# Substitutions in an antibody Fv against salivary cystatin-L

The target is salivary cystatin-L from Ixodes scapularis: TGVFGGYSERANHQANPEFLNLAHYATSTWSAQQPGKTHFDTVAEVVKVETQVVAGTNYRLTLKVAESTCELTSTYNKDTCLPKADAAHRTCTTVVFENLQGDKSVSPFECEAA

The starting Fv, with its heavy (H:) and light (L:) chains each numbered sequentially, is: VH: QVQLQESGPGLVKPSETLSLTCTVSGFSLVGLQLHWVRQAPGKGLEWLGVIFFIGATGYNTPFTSRLTISVDTSKNQFSLKLSSVTAADTAVYYCARERVYGLDHWGQGTLVTVSS VL: EIVLTQSPDFQSVTPKEKVTITCRASQSVRSYLHWYQQKPDQSPKLLIKHASTLQSGIPSRFSGSGSGTDFTLTINSLEAEDAATYYCQQDYGGLWTFGQGTKLEIK

This is the structural model for those sequences.
Amino acid sequence: TGVFGGYSERANHQANPEFLNLAHYATSTWSAQQPGKTHFDTVAEVVKVETQVVAGTNYRLTLKVAESTCELTSTYNKDTCLPKADAAHRTCTTVVFENLQGDKSVSPFECEAA
Amino acid sequence: QVQLQESGPGLVKPSETLSLTCTVSGFSLVGLQLHWVRQAPGKGLEWLGVIFFIGATGYNTPFTSRLTISVDTSKNQFSLKLSSVTAADTAVYYCARERVYGLDHWGQGTLVTVSS
Amino acid sequence: EIVLTQSPDFQSVTPKEKVTITCRASQSVRSYLHWYQQKPDQSPKLLIKHASTLQSGIPSRFSGSGSGTDFTLTINSLEAEDAATYYCQQDYGGLWTFGQGTKLEIK
């Protein structure tokens, strides 16, 4: 039977581009599913990455996010879907579960109130 | 609306197995860590274990030989079985969810009395 | 096992006063420490998460501070409805444990 590991904070998370890729995946995926959205949200900053072994990996991401310039009718691209100039930045936390096959599931974002 | 509700028999005889169900609704199970916590009358909170929505479990050390936690995602149901109970297992049993930090929603609790 | 020891076990308090409850961990839990309130005959309610972040819907008179081994829950200007038992809880290292609780009663 599987045993949970504890969460560990990733030192130097900025040095691993896969964490940035994961953050953009989570943010674009979740925001596209939210009622009333017309544009993807995007990642302004990856503040913290925590990992937990759970027969796969949970990634707990603390992110600064903002509404992007990309409409939901377009294809999200992390390099071109930039924060709108006047968009409020929010600090949010989410968990992305990656199973042993590499499939990813994104939990609802929990964001600080303004 | 987020709901967790514990159910099961309120009275269990010594040496038998305590069996409880937590039925959840109003939120996605994706990424969910579902915890069981109990509280003996007049006592503090005691963590029993956790199950991740795909079935991986973690148990508090004193309970590793007696406790089984499981999930049926098709029914939105989590189960707890505690074998070989004694009077010391009399408690209110709670299920509680963890999404990001902390146990942010709890069921109302169900009292289980172990009495000969 | 990481043991959490709260102080005091019990405190009788006067409304509008500042109340401080402490939680000491037997080893560092970094900031993986959360606080709960439990009123009589009710389920616990999350107050403070990750040492210092106020849970949505919780009044601003509640605050948390600390890291490592020493943590504090503060109630600024206590209200009568705050009579309850308070628990700290850690989730560092793959096991979840609670402190023994601190009961606050109103004088």

All structures and changes in binding described here are computed predictions, and none has been measured.

## H:A56V

Once H:A56V is introduced, the predicted interaction with the target strengthens. Alanine and valine at this CDR-H2 position both rest against target F4, so the larger, branched side chain probably improves an existing hydrophobic contact. This design becomes the baseline.

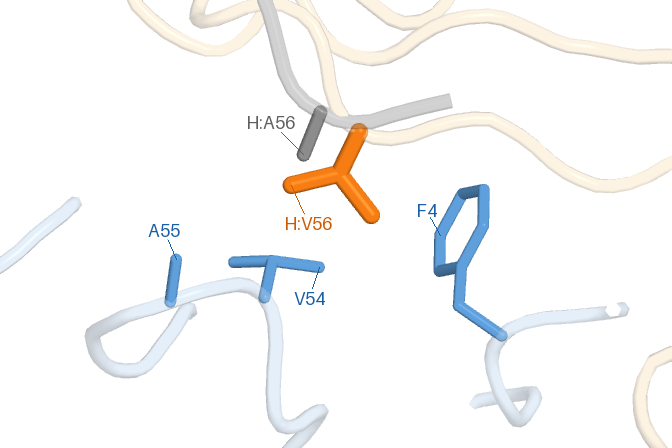
H:A56V, with the old side chain in gray, the new one in orange and target F4, V54 and A55 in blue. Only one of the repeated predictions is pictured each time, with dashes for its possible hydrogen bonds; the text counts only contacts that most of the models share.

## H:R99G/H:V100I

The H:R99G/H:V100I mutant is expected to bind more avidly than the baseline. In CDR-H3, glycine gives up the arginine's contact with target P108 and its salt bridge to E110. H:I100 keeps the valine's backbone hydrogen bond to target R60 and its packing against T93 and E110, and also reaches T94. Added packing or a more flexible loop may outweigh the lost salt bridge, but the two effects cannot be separated. Both substitutions are carried forward.

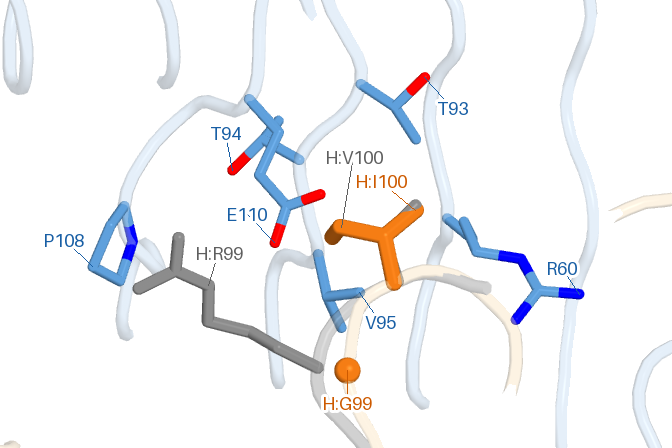
H:R99G/H:V100I with target R60, T93, T94, P108 and E110.

## H:I100S/L:R30S

After H:I100S/L:R30S, the modelled binder probably holds the target more loosely than the baseline does. Serine adds hydrogen bonding to target E110 but no longer reaches T94, and framework residue L:K49 loses its salt bridge to E110. In CDR-L1, L:S30 drops a marginal contact with target E9. Polar contacts may be a poor exchange for the isoleucine's bulk, and neither substitution is kept.

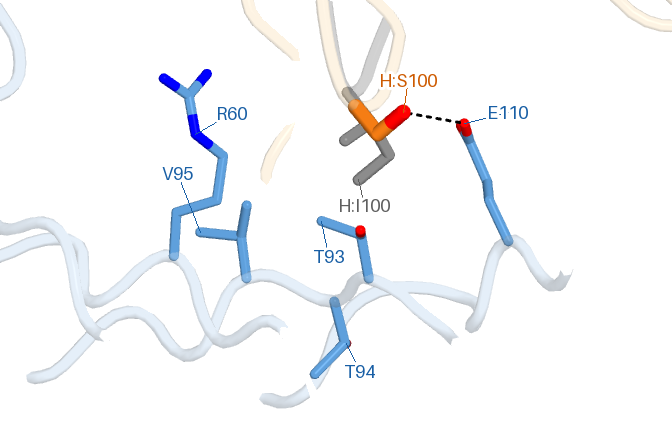
H:I100S with target R60, T93, T94 and E110.

## H:G58F

Following H:G58F, the complex is predicted to be less stable. The CDR-H2 glycine only grazes target F4, whereas phenylalanine lies against F4 and G5. Although contacts appear elsewhere, H:V50 loses target F4, and H:F52 exchanges target N58 and F97 for Q52. The added ring seems to disrupt its neighbours' packing, and the baseline stands.

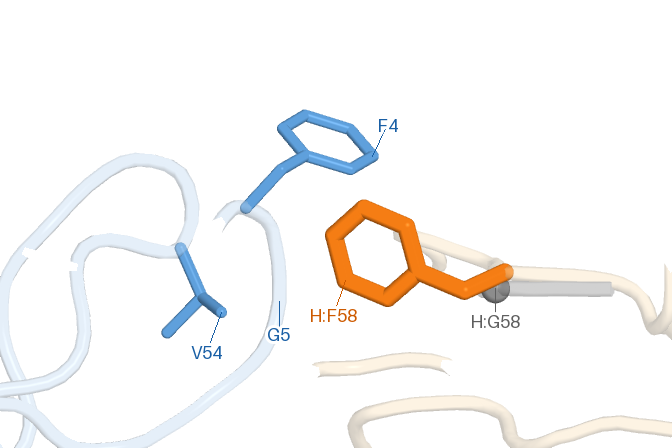
H:G58F beside target F4, G5 and V54.

## H:I54N/L:R30S

It would seem that H:I54N/L:R30S leaves predicted affinity about where it was. In CDR-H2, H:N54 trades packing against target F97 for a hydrogen bond to the V54 backbone, while L:S30 loses a faint contact with target E9. H:F52 and H:V56 shed some packing, but CDR-H1 gains contacts with target S105, S107 and P108. These shifts may cancel, and the baseline is unchanged.

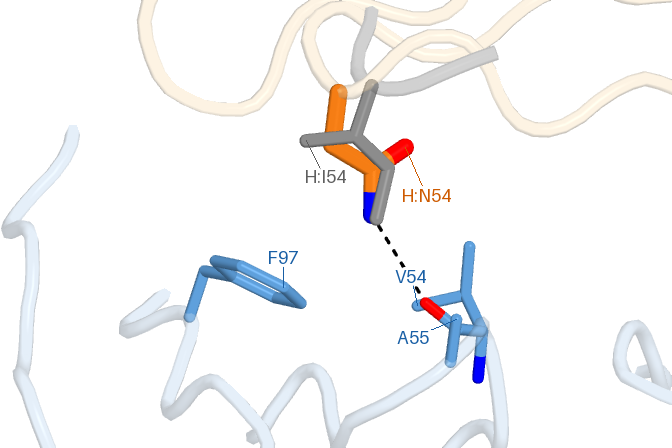
H:I54N beside target V54, A55 and F97.

## H:Q33E/H:G58F

Once H:Q33E/H:G58F is introduced, the computed interaction weakens sharply. In the baseline, H:Q33 of CDR-H1 hydrogen-bonds to target Q52 and H:G58 skims F4. The mutant cannot be placed reliably, so its contacts are unknown. H:G58F is already unfavourable alone, and a charge replacing the neutral amide may add to the cost. Both are discarded.

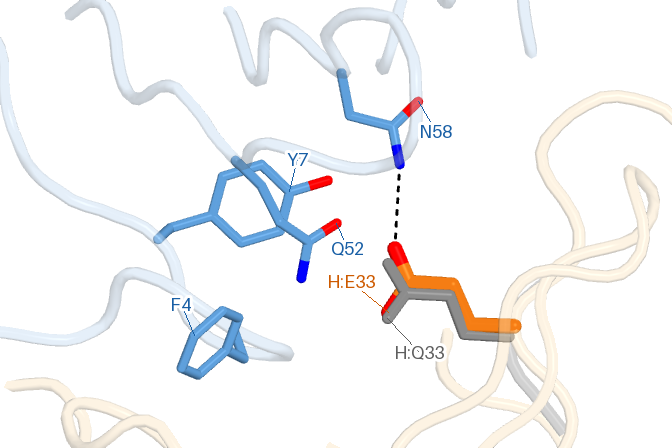
H:Q33E with target F4, Y7, Q52 and N58.

## H:G31H/L:R30H

The H:G31H/L:R30H mutant is predicted to bind more avidly than the baseline. Where the CDR-H1 glycine hardly reaches target S107, H:H31 lies against V95, F97, S105, V106 and S107. It also hydrogen-bonds to the S105 side chain and the backbones of S105 and S107. L:H30 makes no lasting contact, and the links from H:I100 to target T94 and from L:K49 to target E110 lapse. The contacts suggest H:H31 as the source of the gain, though this design does not isolate it. Both substitutions enter the baseline.

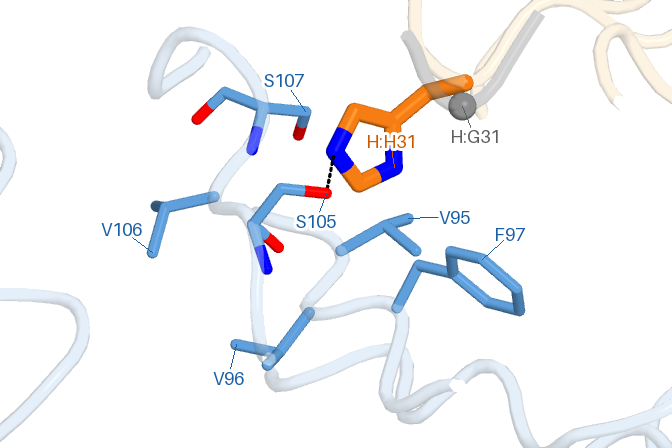
H:G31H with target V95, F97, S105, V106 and S107.

## H:G58F/H:E98M

After H:G58F/H:E98M, the binder is expected to hold the target more loosely than the baseline does. H:F58 again meets target F4 and G5, while H:F52 loses N58 and H:H31 loses both F97 and its bond to the S105 side chain. H:M98 stays peripheral in CDR-H3, brushing target R60 where glutamate brushed Y7. The pattern resembles that of H:G58F alone, and the pair is dropped.

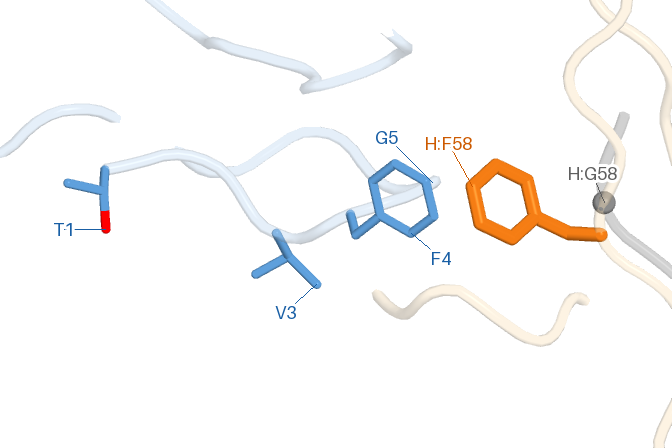
H:G58F beside target T1, V3, F4 and G5.

## H:L29F/H:Q33E

Following H:L29F/H:Q33E, the modelled complex is far less stable, and its geometry is too uncertain to interpret. In the baseline, H:L29 of CDR-H1 makes no persistent target contact, whereas H:Q33 bonds to target Q52. A second large loss involving H:Q33E casts suspicion on the carboxylate, although H:F29 could also distort the loop. The baseline is retained.

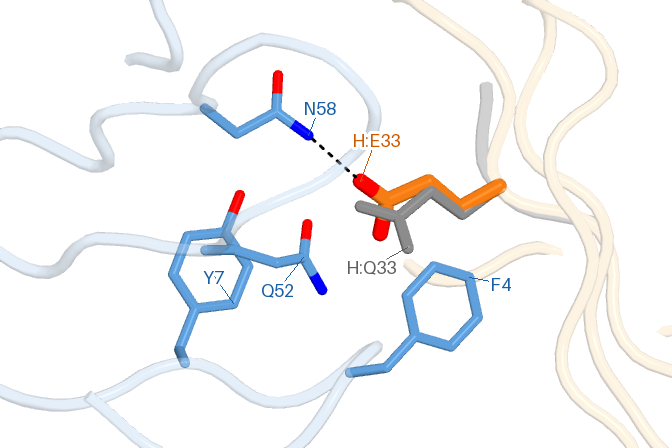
H:Q33E near target F4, Y7, Q52 and N58.

## H:F52M/L:G94Q

H:F52M/L:G94Q appears to leave predicted affinity much lower. In CDR-H2, methionine keeps the phenylalanine's contacts with target F4, V54 and F97 but misses N58, and neighbouring H:F53 loses F97. In CDR-L3, glutamine leans on target V3, where glycine skimmed T1 and F4 to G6. The loss of a rigid ring, crowding of the target's N-terminus, or both may be responsible. Neither substitution is kept.

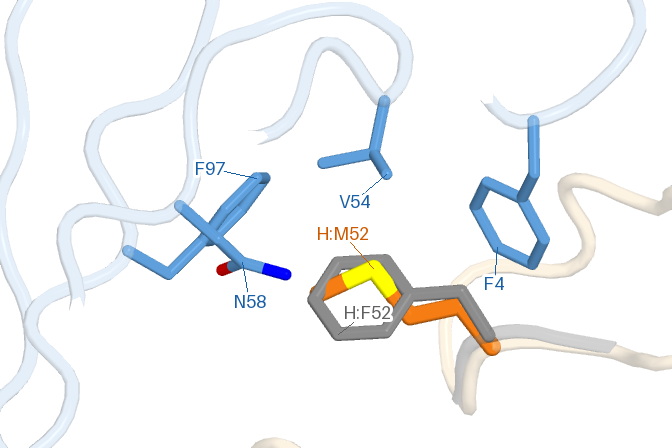
H:F52M among target F4, V54, N58 and F97.

## H:V30P

Once H:V30P is introduced, the predicted interaction persists essentially unaltered. In the current baseline this CDR-H1 valine only brushes target S105, so little is likely to be lost when proline makes no regular contact. Elsewhere H:T57 gains target T1 and H:F53 loses F97. The baseline keeps its valine.

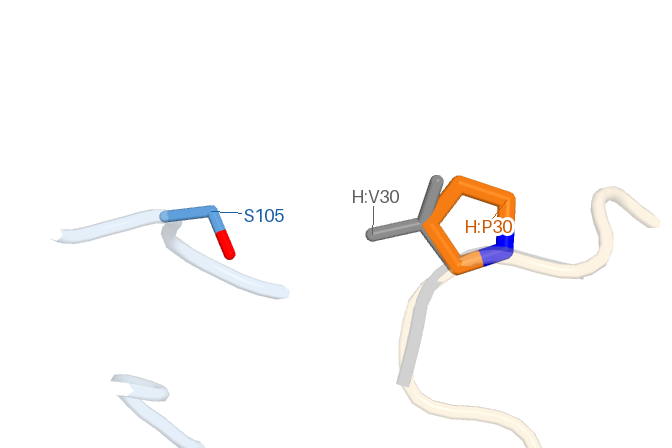
H:V30P beside target S105.

## H:Q33M/H:F52Q

The H:Q33M/H:F52Q mutant is expected to bind far less avidly than the baseline. H:M33 touches target F4 but forfeits the hydrogen bond to target Q52. H:Q52 still meets target F4, V54 and F97 but loses N58, and H:H31 loses contacts with target S105 and V106. A nonpolar group now occupies a hydrogen-bonding site and an amide a largely hydrophobic one, plausibly a double mismatch. The design is set aside.

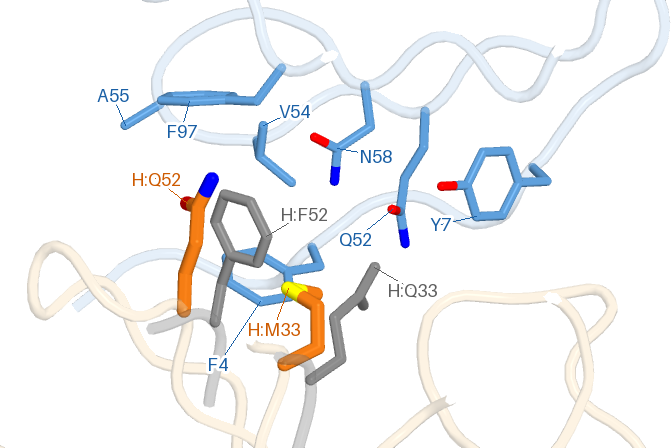
H:Q33M/H:F52Q with target F4, Q52, V54, N58 and F97.

## H:V56F/H:I100D

After H:V56F/H:I100D, the binder is predicted to hold the target far more loosely, and no dependable binding mode emerges. In the baseline, H:V56 fits against target F4 and V54, and H:I100 against T93 and E110. Phenylalanine may be too large for the first site, and aspartate may be repelled by E110 at the second. Both are rejected.

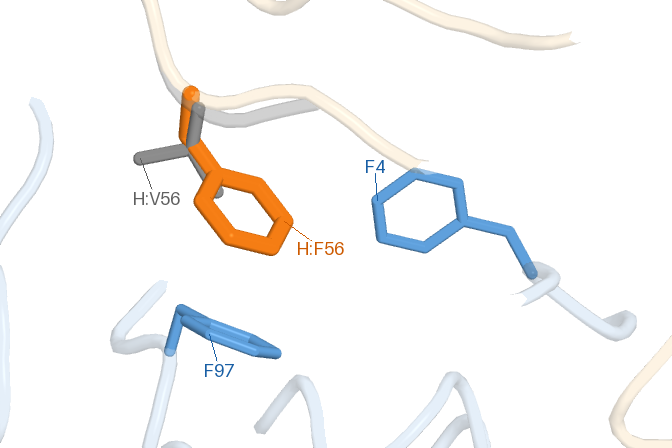
H:V56F with target F4 and F97, the old binder superimposed on the new pose.

## H:F52W/H:I100W

Following H:F52W/H:I100W, the computed complex is much less stable. The baseline sets H:F52 among target F4, V54, N58 and F97, and H:I100 against T93 and E110. Tryptophan could overfill either site, but the mutant's placement is too uncertain to show which. The baseline stands.

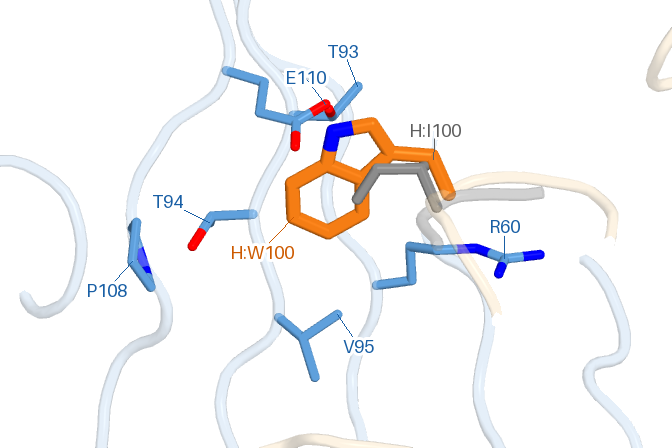
H:I100W with target R60, T93, V95 and E110.

## H:I54N

It would seem that H:I54N alone leaves predicted affinity lower. Asparagine stays against target F97 and adds a hydrogen bond to the V54 backbone. However, H:Q33 loses its bond to target Q52, H:H31 its packing against S105, and H:F52 its contact with N58. The earlier neutral result involved L:R30S and a different baseline, so the cost apparently depends on context. Isoleucine is retained.

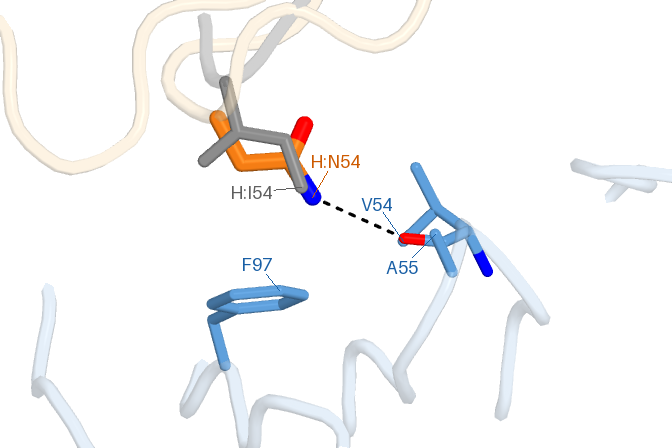
H:I54N near target V54, A55 and F97.

## H:H31G

Once H:H31G is introduced, the modelled interaction weakens. The histidine's packing and hydrogen bonds across target V95, F97 and S105 to S107 shrink to a glancing contact with S107. A restored backbone bond from H:V30 to S107 evidently does not compensate. Because L:H30 remains, this reversion isolates the contribution of H:H31, which stays in the baseline.

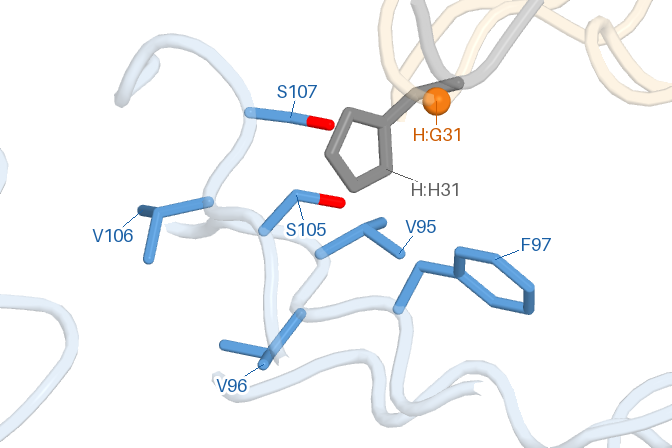
H:H31G with target V95, F97, S105, V106 and S107.

## H:I100Q/L:G93T

The H:I100Q/L:G93T mutant is predicted to bind much less avidly than the baseline. Glutamine preserves the backbone bond to target R60 and the contact with T93, but lies against R60 instead of E110. In CDR-L3, threonine merely grazes target G6, as glycine does. Farther away, H:H31 and H:F53 lose target F97 and L:Y32 loses its packing against E50. This suggests a wider shift that cannot be assigned to either substitution, and both are dropped.

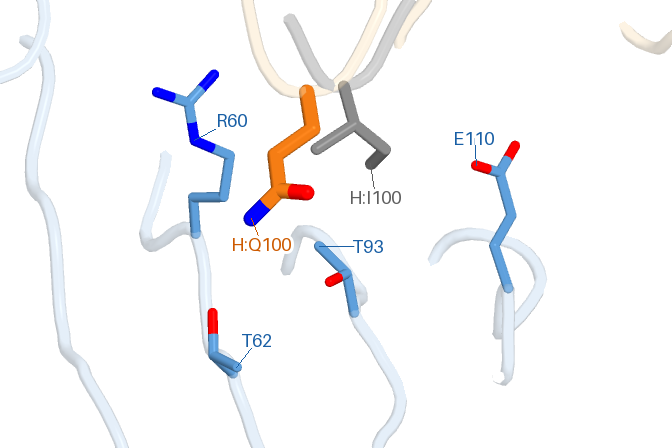
H:I100Q with target R60, T62, T93 and E110.

## H:T57F

After H:T57F, the binder is expected to hold the target far more loosely than the baseline does. The CDR-H2 threonine scarcely meets target F4, whereas phenylalanine engages T1 and G2. H:H31 gains hydrogen bonds but loses target V106, and H:F52 loses V54 and N58. Contact with a probably mobile chain end seems a poor return for disturbed central packing. Threonine stays.

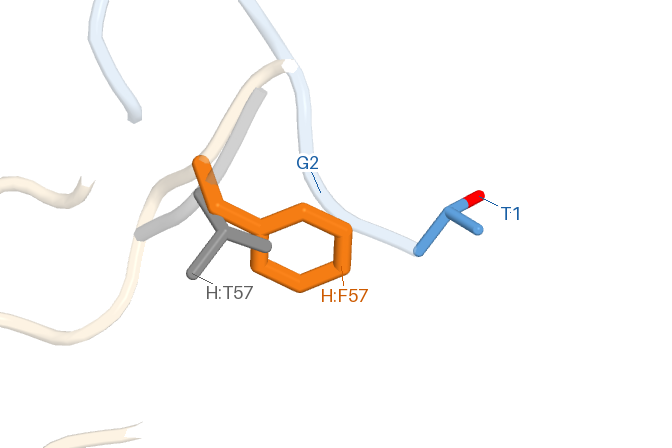
H:T57F beside target T1 and G2.

## H:H31G/L:G94W

Following H:H31G/L:G94W, the complex is computed to be less stable. Glycine again removes the histidine's network around target F97 and S105 to S107. Despite its size, L:W94 only skims the target's N-terminal segment, much as glycine does. The loss of H:H31 could account for the outcome by itself, and the baseline is unchanged.

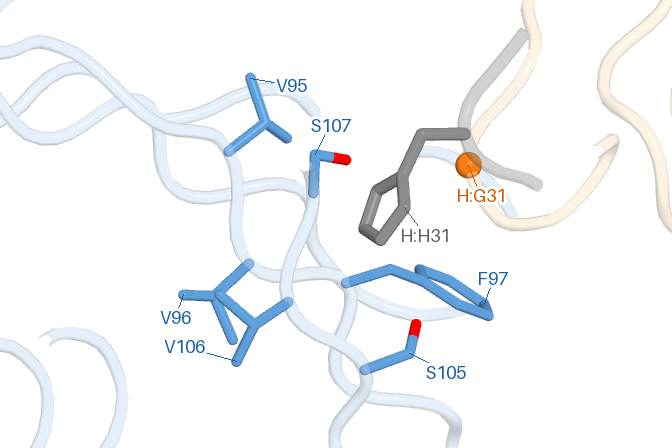
H:H31G near target V95, F97, S105, V106 and S107.

## The resulting Fv

The best design overall is H:G31H/H:A56V/H:R99G/H:V100I/L:R30H. It is predicted to bind far better than the starting Fv, and its interface is modelled with moderate confidence.

Its sequence is: VH: QVQLQESGPGLVKPSETLSLTCTVSGFSLVHLQLHWVRQAPGKGLEWLGVIFFIGVTGYNTPFTSRLTISVDTSKNQFSLKLSSVTAADTAVYYCAREGIYGLDHWGQGTLVTVSS VL: EIVLTQSPDFQSVTPKEKVTITCRASQSVHSYLHWYQQKPDQSPKLLIKHASTLQSGIPSRFSGSGSGTDFTLTINSLEAEDAATYYCQQDYGGLWTFGQGTKLEIK

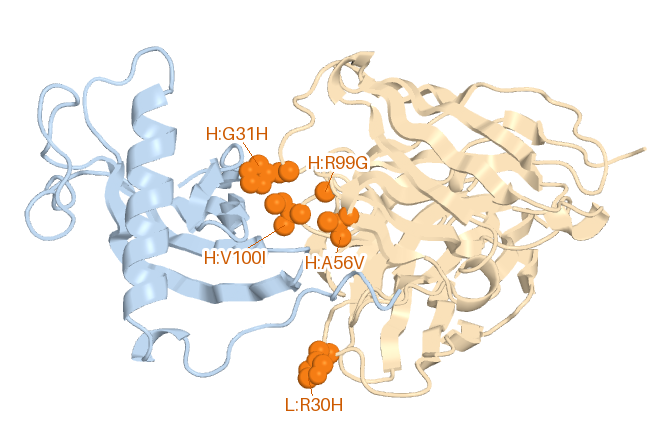
The whole final complex, with the target in pale blue, the binder in pale orange and the side chains that differ from the start as orange spheres.

## What salivary cystatin-L asks of a binder

The predictions favour hydrophobic side chains of matched size over target F4, V54 and F97. The ring of H:F52 is central, supported by H:V50, H:F53, H:I54 and a small branched residue at H:V56. Beside this patch they favour H:H31, whose ring can both pack and hydrogen-bond along target S105 to S107. Of the retained substitutions, only H:A56V and H:G31H have individually isolated benefits.

The favoured polar contacts come from a neutral amide at H:Q33, facing target Q52, and from tyrosines: H:Y101 bonds to target K48 and E50, and L:Y32 to E50, although neither is varied here. Aliphatic H:I100 covers target T93 and E110 while its backbone bonds to R60.

The predictions disfavour phenylalanine in place of H:T57 or H:G58, and asparagine in place of H:I54 offers no gain. Evidence from paired substitutions also argues against replacing H:Q33 or H:F52, and against polar, acidic or very bulky replacements for H:I100. A new contact tends to be a poor trade when it displaces the existing packing of H:F52 or H:H31.